Interviewer: The target is a DUF222 domain-containing protein from an unclassified Gordonia.

Target sequence: MNTKAGAVDNDELILLDLTSAERDFLFHGLIEWGGPGRMSDALAIAIGFDDAEDFRASKGVLADAILDGTGLSAQDWRRALAAAEICFASDTLGVGLEWEDVGVTSDEVTFEAMRSVQIKVTTHHIA

Starting minibinder: MTPKEFYKKILETVLIPEFQTKEEIEEVARLIREFYPTEEELEDLKNSLLSNYAKNAPKEVKEIIESLFEN

Designer: All structures and binding outcomes here are computed predictions, not measurements.

Interviewer: What happens with tyrosine in place of the binder's Lys4?

Designer: The mutant scores far below the starting design. Lys4, in the first helix, forms a salt bridge with target Asp107, lies against Phe88 and hydrogen-bonds to its backbone. The mutant has no reliable pose, but losing the positive charge beside Asp107 is a plausible cause.

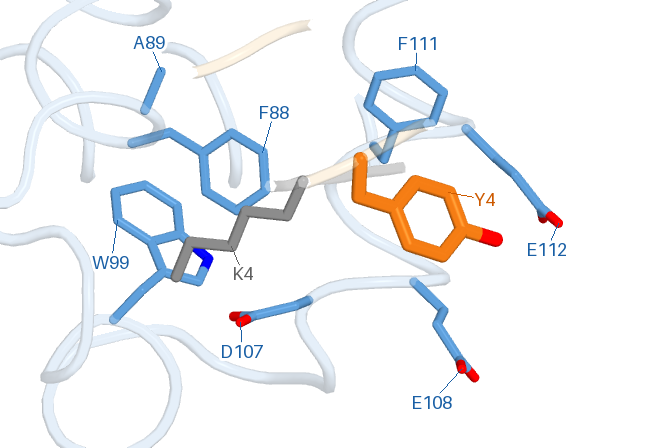
Tyrosine in place of Lys4 near target Phe88 and Asp107, with the old side chain gray, the new one orange and target residues blue. In every panel, a dashed line is a polar contact in that particular model; the description keeps to bonds found in a majority of the models.

Interviewer: How about glutamate in place of Lys22, glycine in place of Ala29 and asparagine in place of Asp44?

Designer: Together they are predicted to boost binding, and this mutant becomes the parent for further mutations. Positions 22 and 29 make no lasting target contact before or after. Neither does Asp44, whereas neutral Asn44 touches target Ile119 and hydrogen-bonds to Thr122 and the Gln118 backbone. That may explain the gain, though no mutation is tested alone.

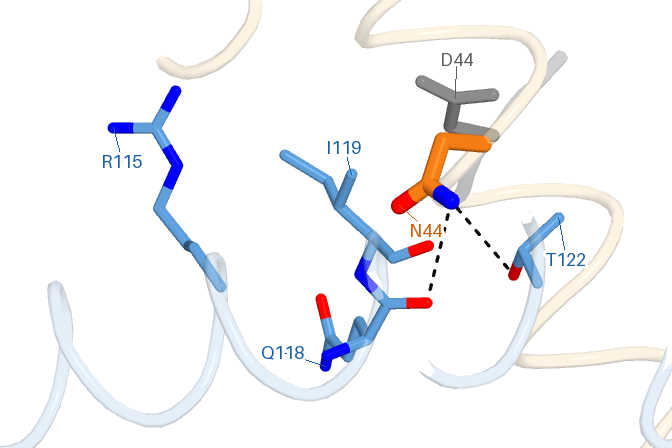
Asparagine in place of Asp44, with target Gln118, Ile119 and Thr122.

Interviewer: And tryptophan in place of Asn52?

Designer: It is predicted to bind far worse than the parent. Asn52, in the third helix, rests on target Ala82 and hydrogen-bonds to Glu85. Tryptophan meets Leu81 and Val121 instead, while binder Asn44 and Ser48 lose packing contacts. The large ring probably disturbs how this helix sits.

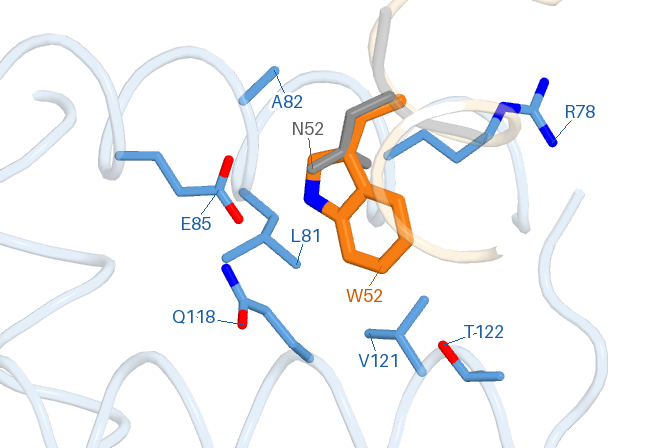
Tryptophan in place of Asn52, with target Leu81, Ala82, Glu85 and Val121.

Interviewer: What does lysine in place of Leu11 do?

Designer: It is predicted to diminish binding sharply. Leu11, in the first helix, nestles against target Glu85 and Ile86. The mutant cannot be placed with confidence, but burying a charge by Ile86 likely costs more than any attraction to Glu85 repays.

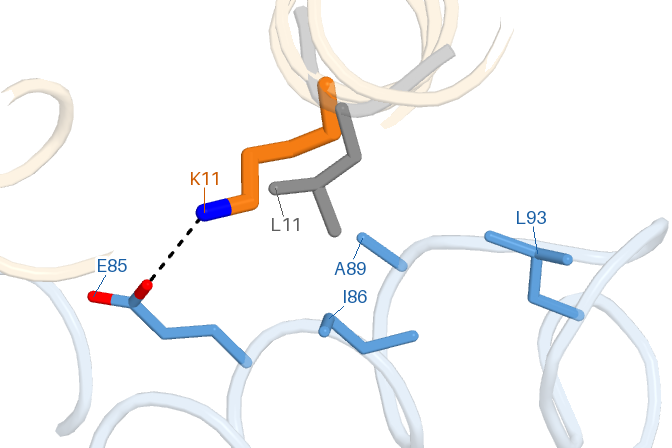
Lysine in place of Leu11, with target Glu85 and Ile86.

Interviewer: Take aspartate in place of Lys4, alanine in place of Leu15 and arginine in place of Phe35.

Designer: That mutant is expected to be a much weaker binder, and its pose is uncertain. Aspartate would bring a negative charge near target Asp107, and alanine would shrink the side chain covering target Ile86 and Leu93. Phe35 has no consistent contact to lose. The blame cannot be assigned to one mutation.

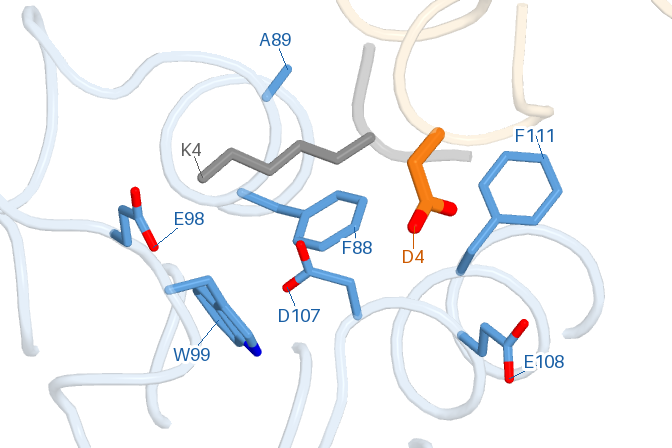
Aspartate in place of Lys4, with target Phe88, Ala89 and Asp107.

Interviewer: What about aspartate in place of Asn52?

Designer: It scores level with the parent, which is retained. Aspartate keeps the contact with target Ala82 and touches Leu81, but trades the hydrogen bond to Glu85 for a nearby like charge. Set beside tryptophan, this suggests that compact size matters more here than that bond.

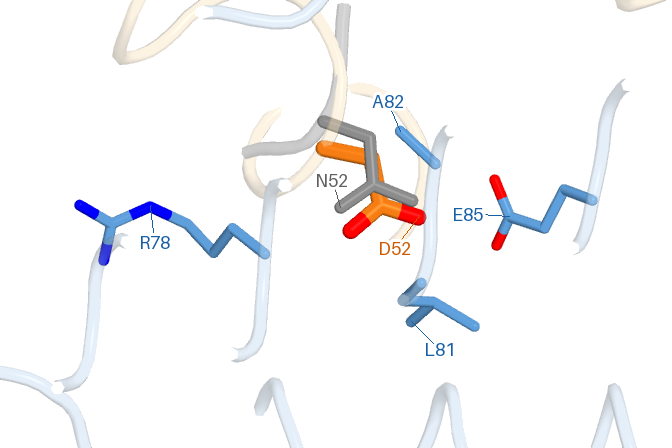
Aspartate in place of Asn52, with target Leu81, Ala82 and Glu85.

Interviewer: And tryptophan in place of Pro3, methionine in place of Tyr7 and tryptophan in place of Ser51?

Designer: The combination scores far below the parent. Trp3 touches target Phe111 as proline does, and Trp51 leans on Ala127, which serine only grazes. Met7 keeps some packing but loses tyrosine's contact with Phe111 and its hydrogen bonds to target Glu85 and Gln118. That loss is a reasonable suspect, though the tryptophans could contribute.

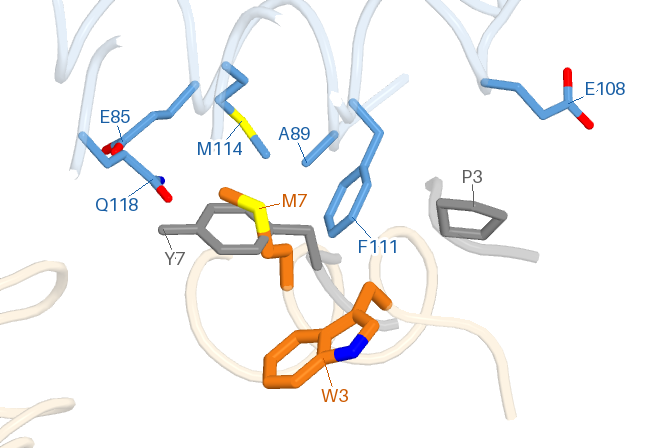
Methionine in place of Tyr7 and tryptophan in place of Pro3, with target Glu85, Phe111, Met114 and Gln118.

Interviewer: Suppose there is phenylalanine in place of Tyr7, glutamine in place of Glu12 and tyrosine in place of Asn52.

Designer: This is predicted to bind much worse, with no trustworthy pose. Phenylalanine lacks the hydroxyl that bonds to target Glu85 and Gln118, glutamine alters a hydrogen-bonding partner of Thr92, and tyrosine adds bulk by Ala82. Their effects cannot be separated.

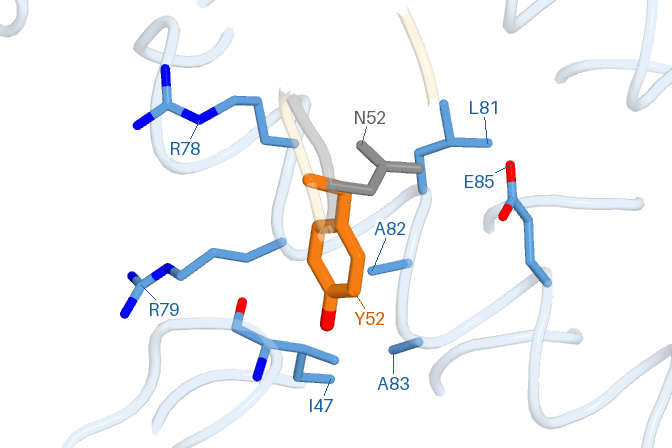
Tyrosine in place of Asn52, laid onto the parent's pose, with target Leu81, Ala82 and Glu85.

Interviewer: How does tyrosine in place of Phe35 fare?

Designer: Predicted binding is about unchanged, so the parent stays. Tyrosine reaches from the second helix to target Phe111, which Phe35 does not steadily touch. An added contact need not bring a gain.

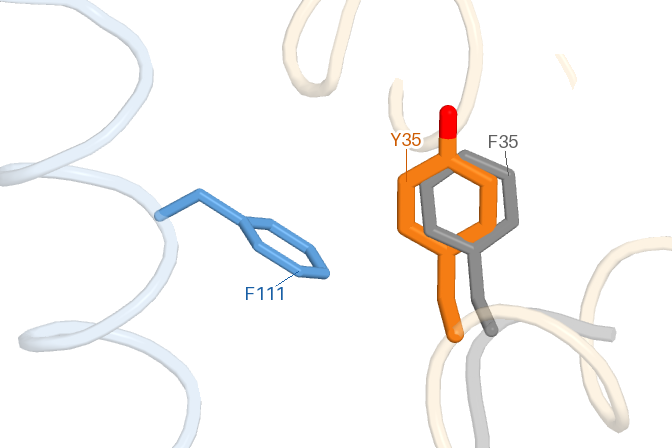
Tyrosine in place of Phe35, with target Phe111.

Interviewer: And isoleucine in place of Tyr36?

Designer: That is expected to be a weaker binder. Tyr36 extends from a loop to target Phe111 and Arg115, and isoleucine holds neither, presumably because it is too short. Binder Leu45 picks up a contact with Arg115, apparently without making up the difference.

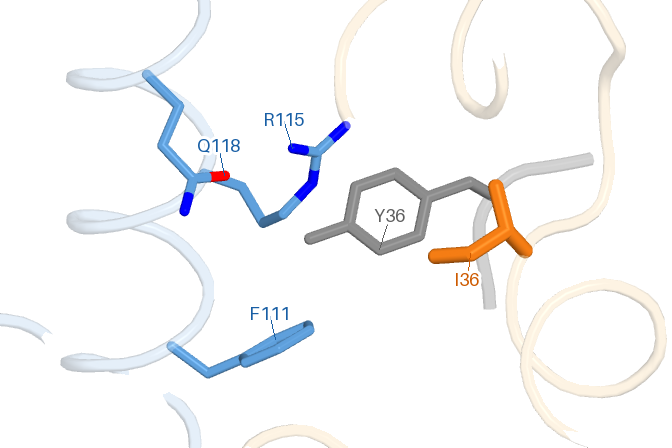
Isoleucine in place of Tyr36, with target Phe111 and Arg115.

Interviewer: What comes of glycine in place of Leu11?

Designer: It scores far below the parent and yields no dependable pose. Glycine removes the side chain that meets target Glu85 and Ile86, and it tends to loosen helices. Taken with lysine, this suggests the position needs nonpolar bulk.

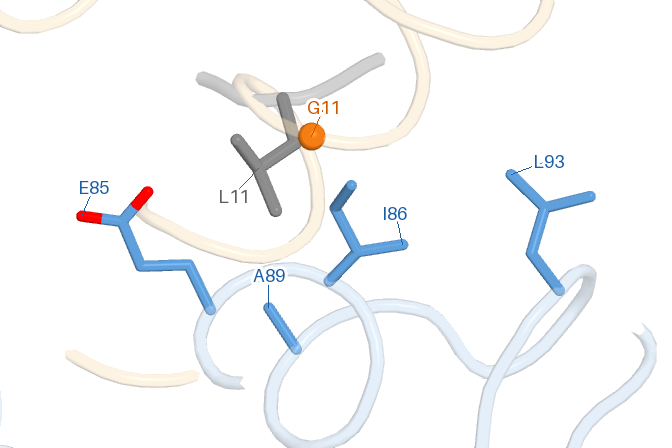
Glycine in place of Leu11, with target Glu85 and Ile86.

Interviewer: How about leucine in place of Phe6?

Designer: It is predicted to boost binding greatly, and the mutant becomes the parent. Neither side chain at this first-helix position keeps in touch with the target, and binder Tyr36 loses its contact with target Arg115. The contacts do not explain the gain.

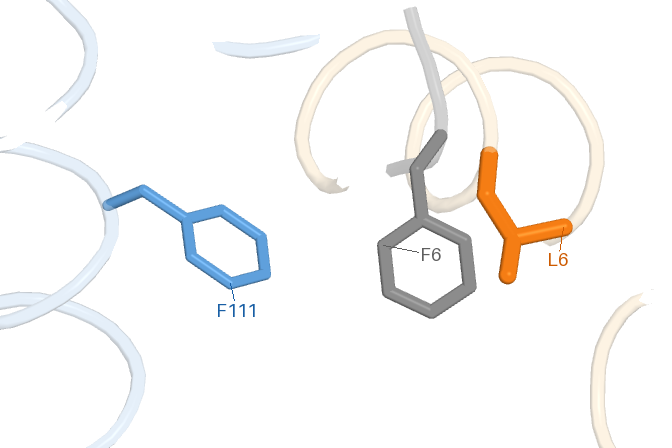
Leucine in place of Phe6, with target Phe111.

Interviewer: And proline in place of Ser51?

Designer: The mutant is predicted to bind worse than the parent. Serine only brushes target Arg78, while proline presses on both Arg78 and Ala127, and binder Lys55 loses its contact with Arg78. Proline cannot donate a backbone hydrogen bond, so strain in the third helix may outweigh the added packing.

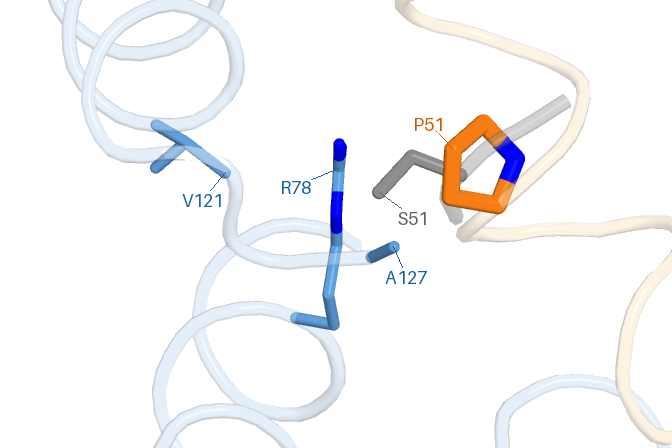
Proline in place of Ser51, with target Arg78 and Ala127.

Interviewer: What about asparagine in place of Ser48?

Designer: It scores above the parent and replaces it. Like serine, asparagine lies against target Gln118, but it also hydrogen-bonds to Arg78 and Glu85. An amide both accepts and donates hydrogen bonds, which probably suits this oppositely charged pair. Further along the third helix, binder Asn52 also gains a bond to Arg78.

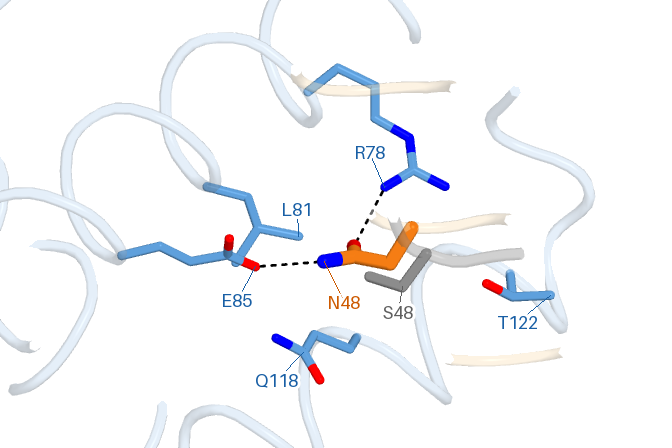
Asparagine in place of Ser48, with target Arg78, Glu85 and Gln118.

Interviewer: What does leucine in place of Glu12 do?

Designer: It is predicted to diminish binding. Glu12, in the first helix, hydrogen-bonds to target Ser90 and Thr92 despite the like charge of nearby Asp91. Leucine removes that repulsion and touches Thr92 and Leu93, but cannot make the bonds, which seem to be worth more.

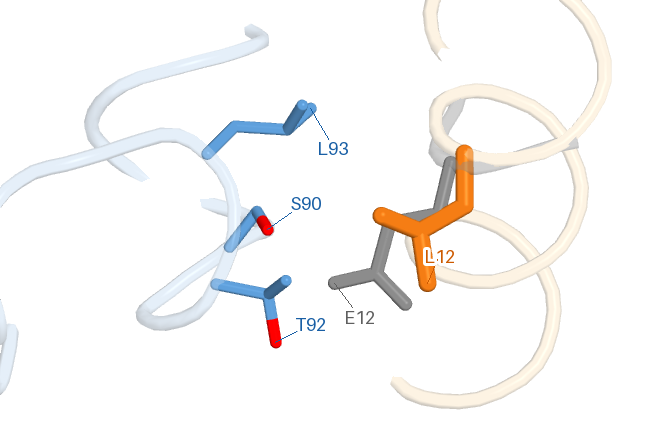
Leucine in place of Glu12, with target Ser90, Thr92 and Leu93.

Interviewer: And histidine in place of Asn48?

Designer: It scores below the parent. Histidine still bonds to target Glu85 and adds packing against Leu81, but both position 48 and binder Asn52 lose their bonds to the Arg78 side chain. The ring appears to fit this polar network less well than the amide.

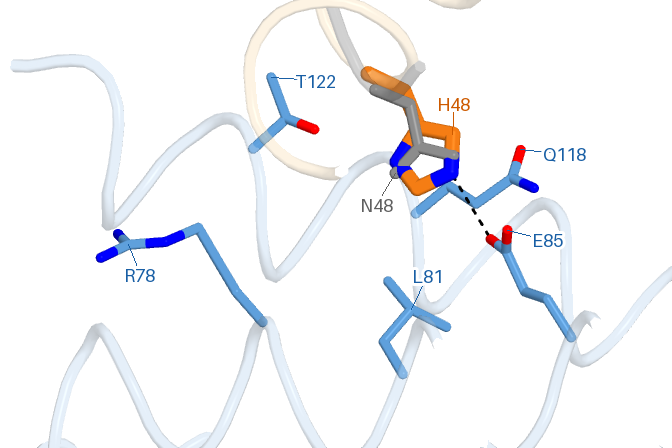
Histidine in place of Asn48, with target Arg78, Leu81 and Glu85.

Interviewer: Which design comes out best overall?

Designer: The one carrying Leu6, Glu22, Gly29, Asn44 and Asn48. It is predicted to bind far better than the starting design, and its interface is modelled with confidence.

Its sequence: MTPKELYKKILETVLIPEFQTEEEIEEVGRLIREFYPTEEELENLKNNLLSNYAKNAPKEVKEIIESLFEN

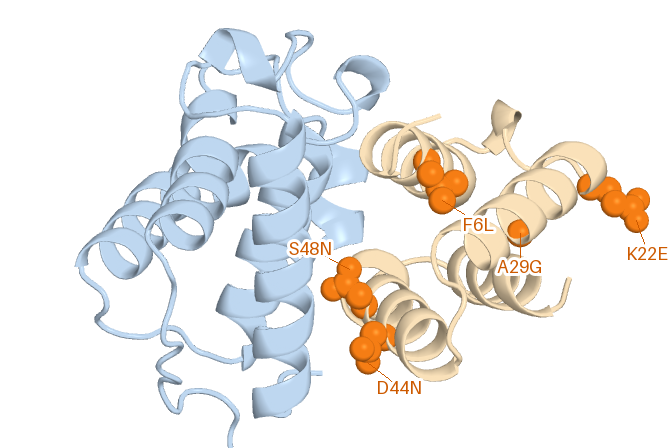
The final complex, with the target pale blue, the binder pale orange and side chains that differ from the start as orange spheres.

Interviewer: So what does this target want from a binder?

Designer: On the binder's first helix, the predictions favor a positive Lys4 beside target Asp107, and Tyr7 with its ring on Phe111 and Met114 and its hydroxyl at Glu85 and Gln118. They favor nonpolar Leu11 and Leu15 over target Ile86, and a hydrogen-bonding Glu12 at Ser90 and Thr92. The case for Tyr7 and Leu15 rests only on contacts and combined mutations. Leucine is preferred at position 6 for reasons the contacts leave open, and loop position 36 does better with tyrosine than isoleucine.

On the third helix, they favor an amide at 48 linking target Arg78 and Glu85, and a compact polar residue at 52. Binder Tyr53, never mutated, covers target Ile47, Ala82 and Ile86. The predictions argue against losing the positive charge at 4, lysine or glycine at 11, leucine at 12, histidine at 48, proline at 51 and a bulky ring at 52.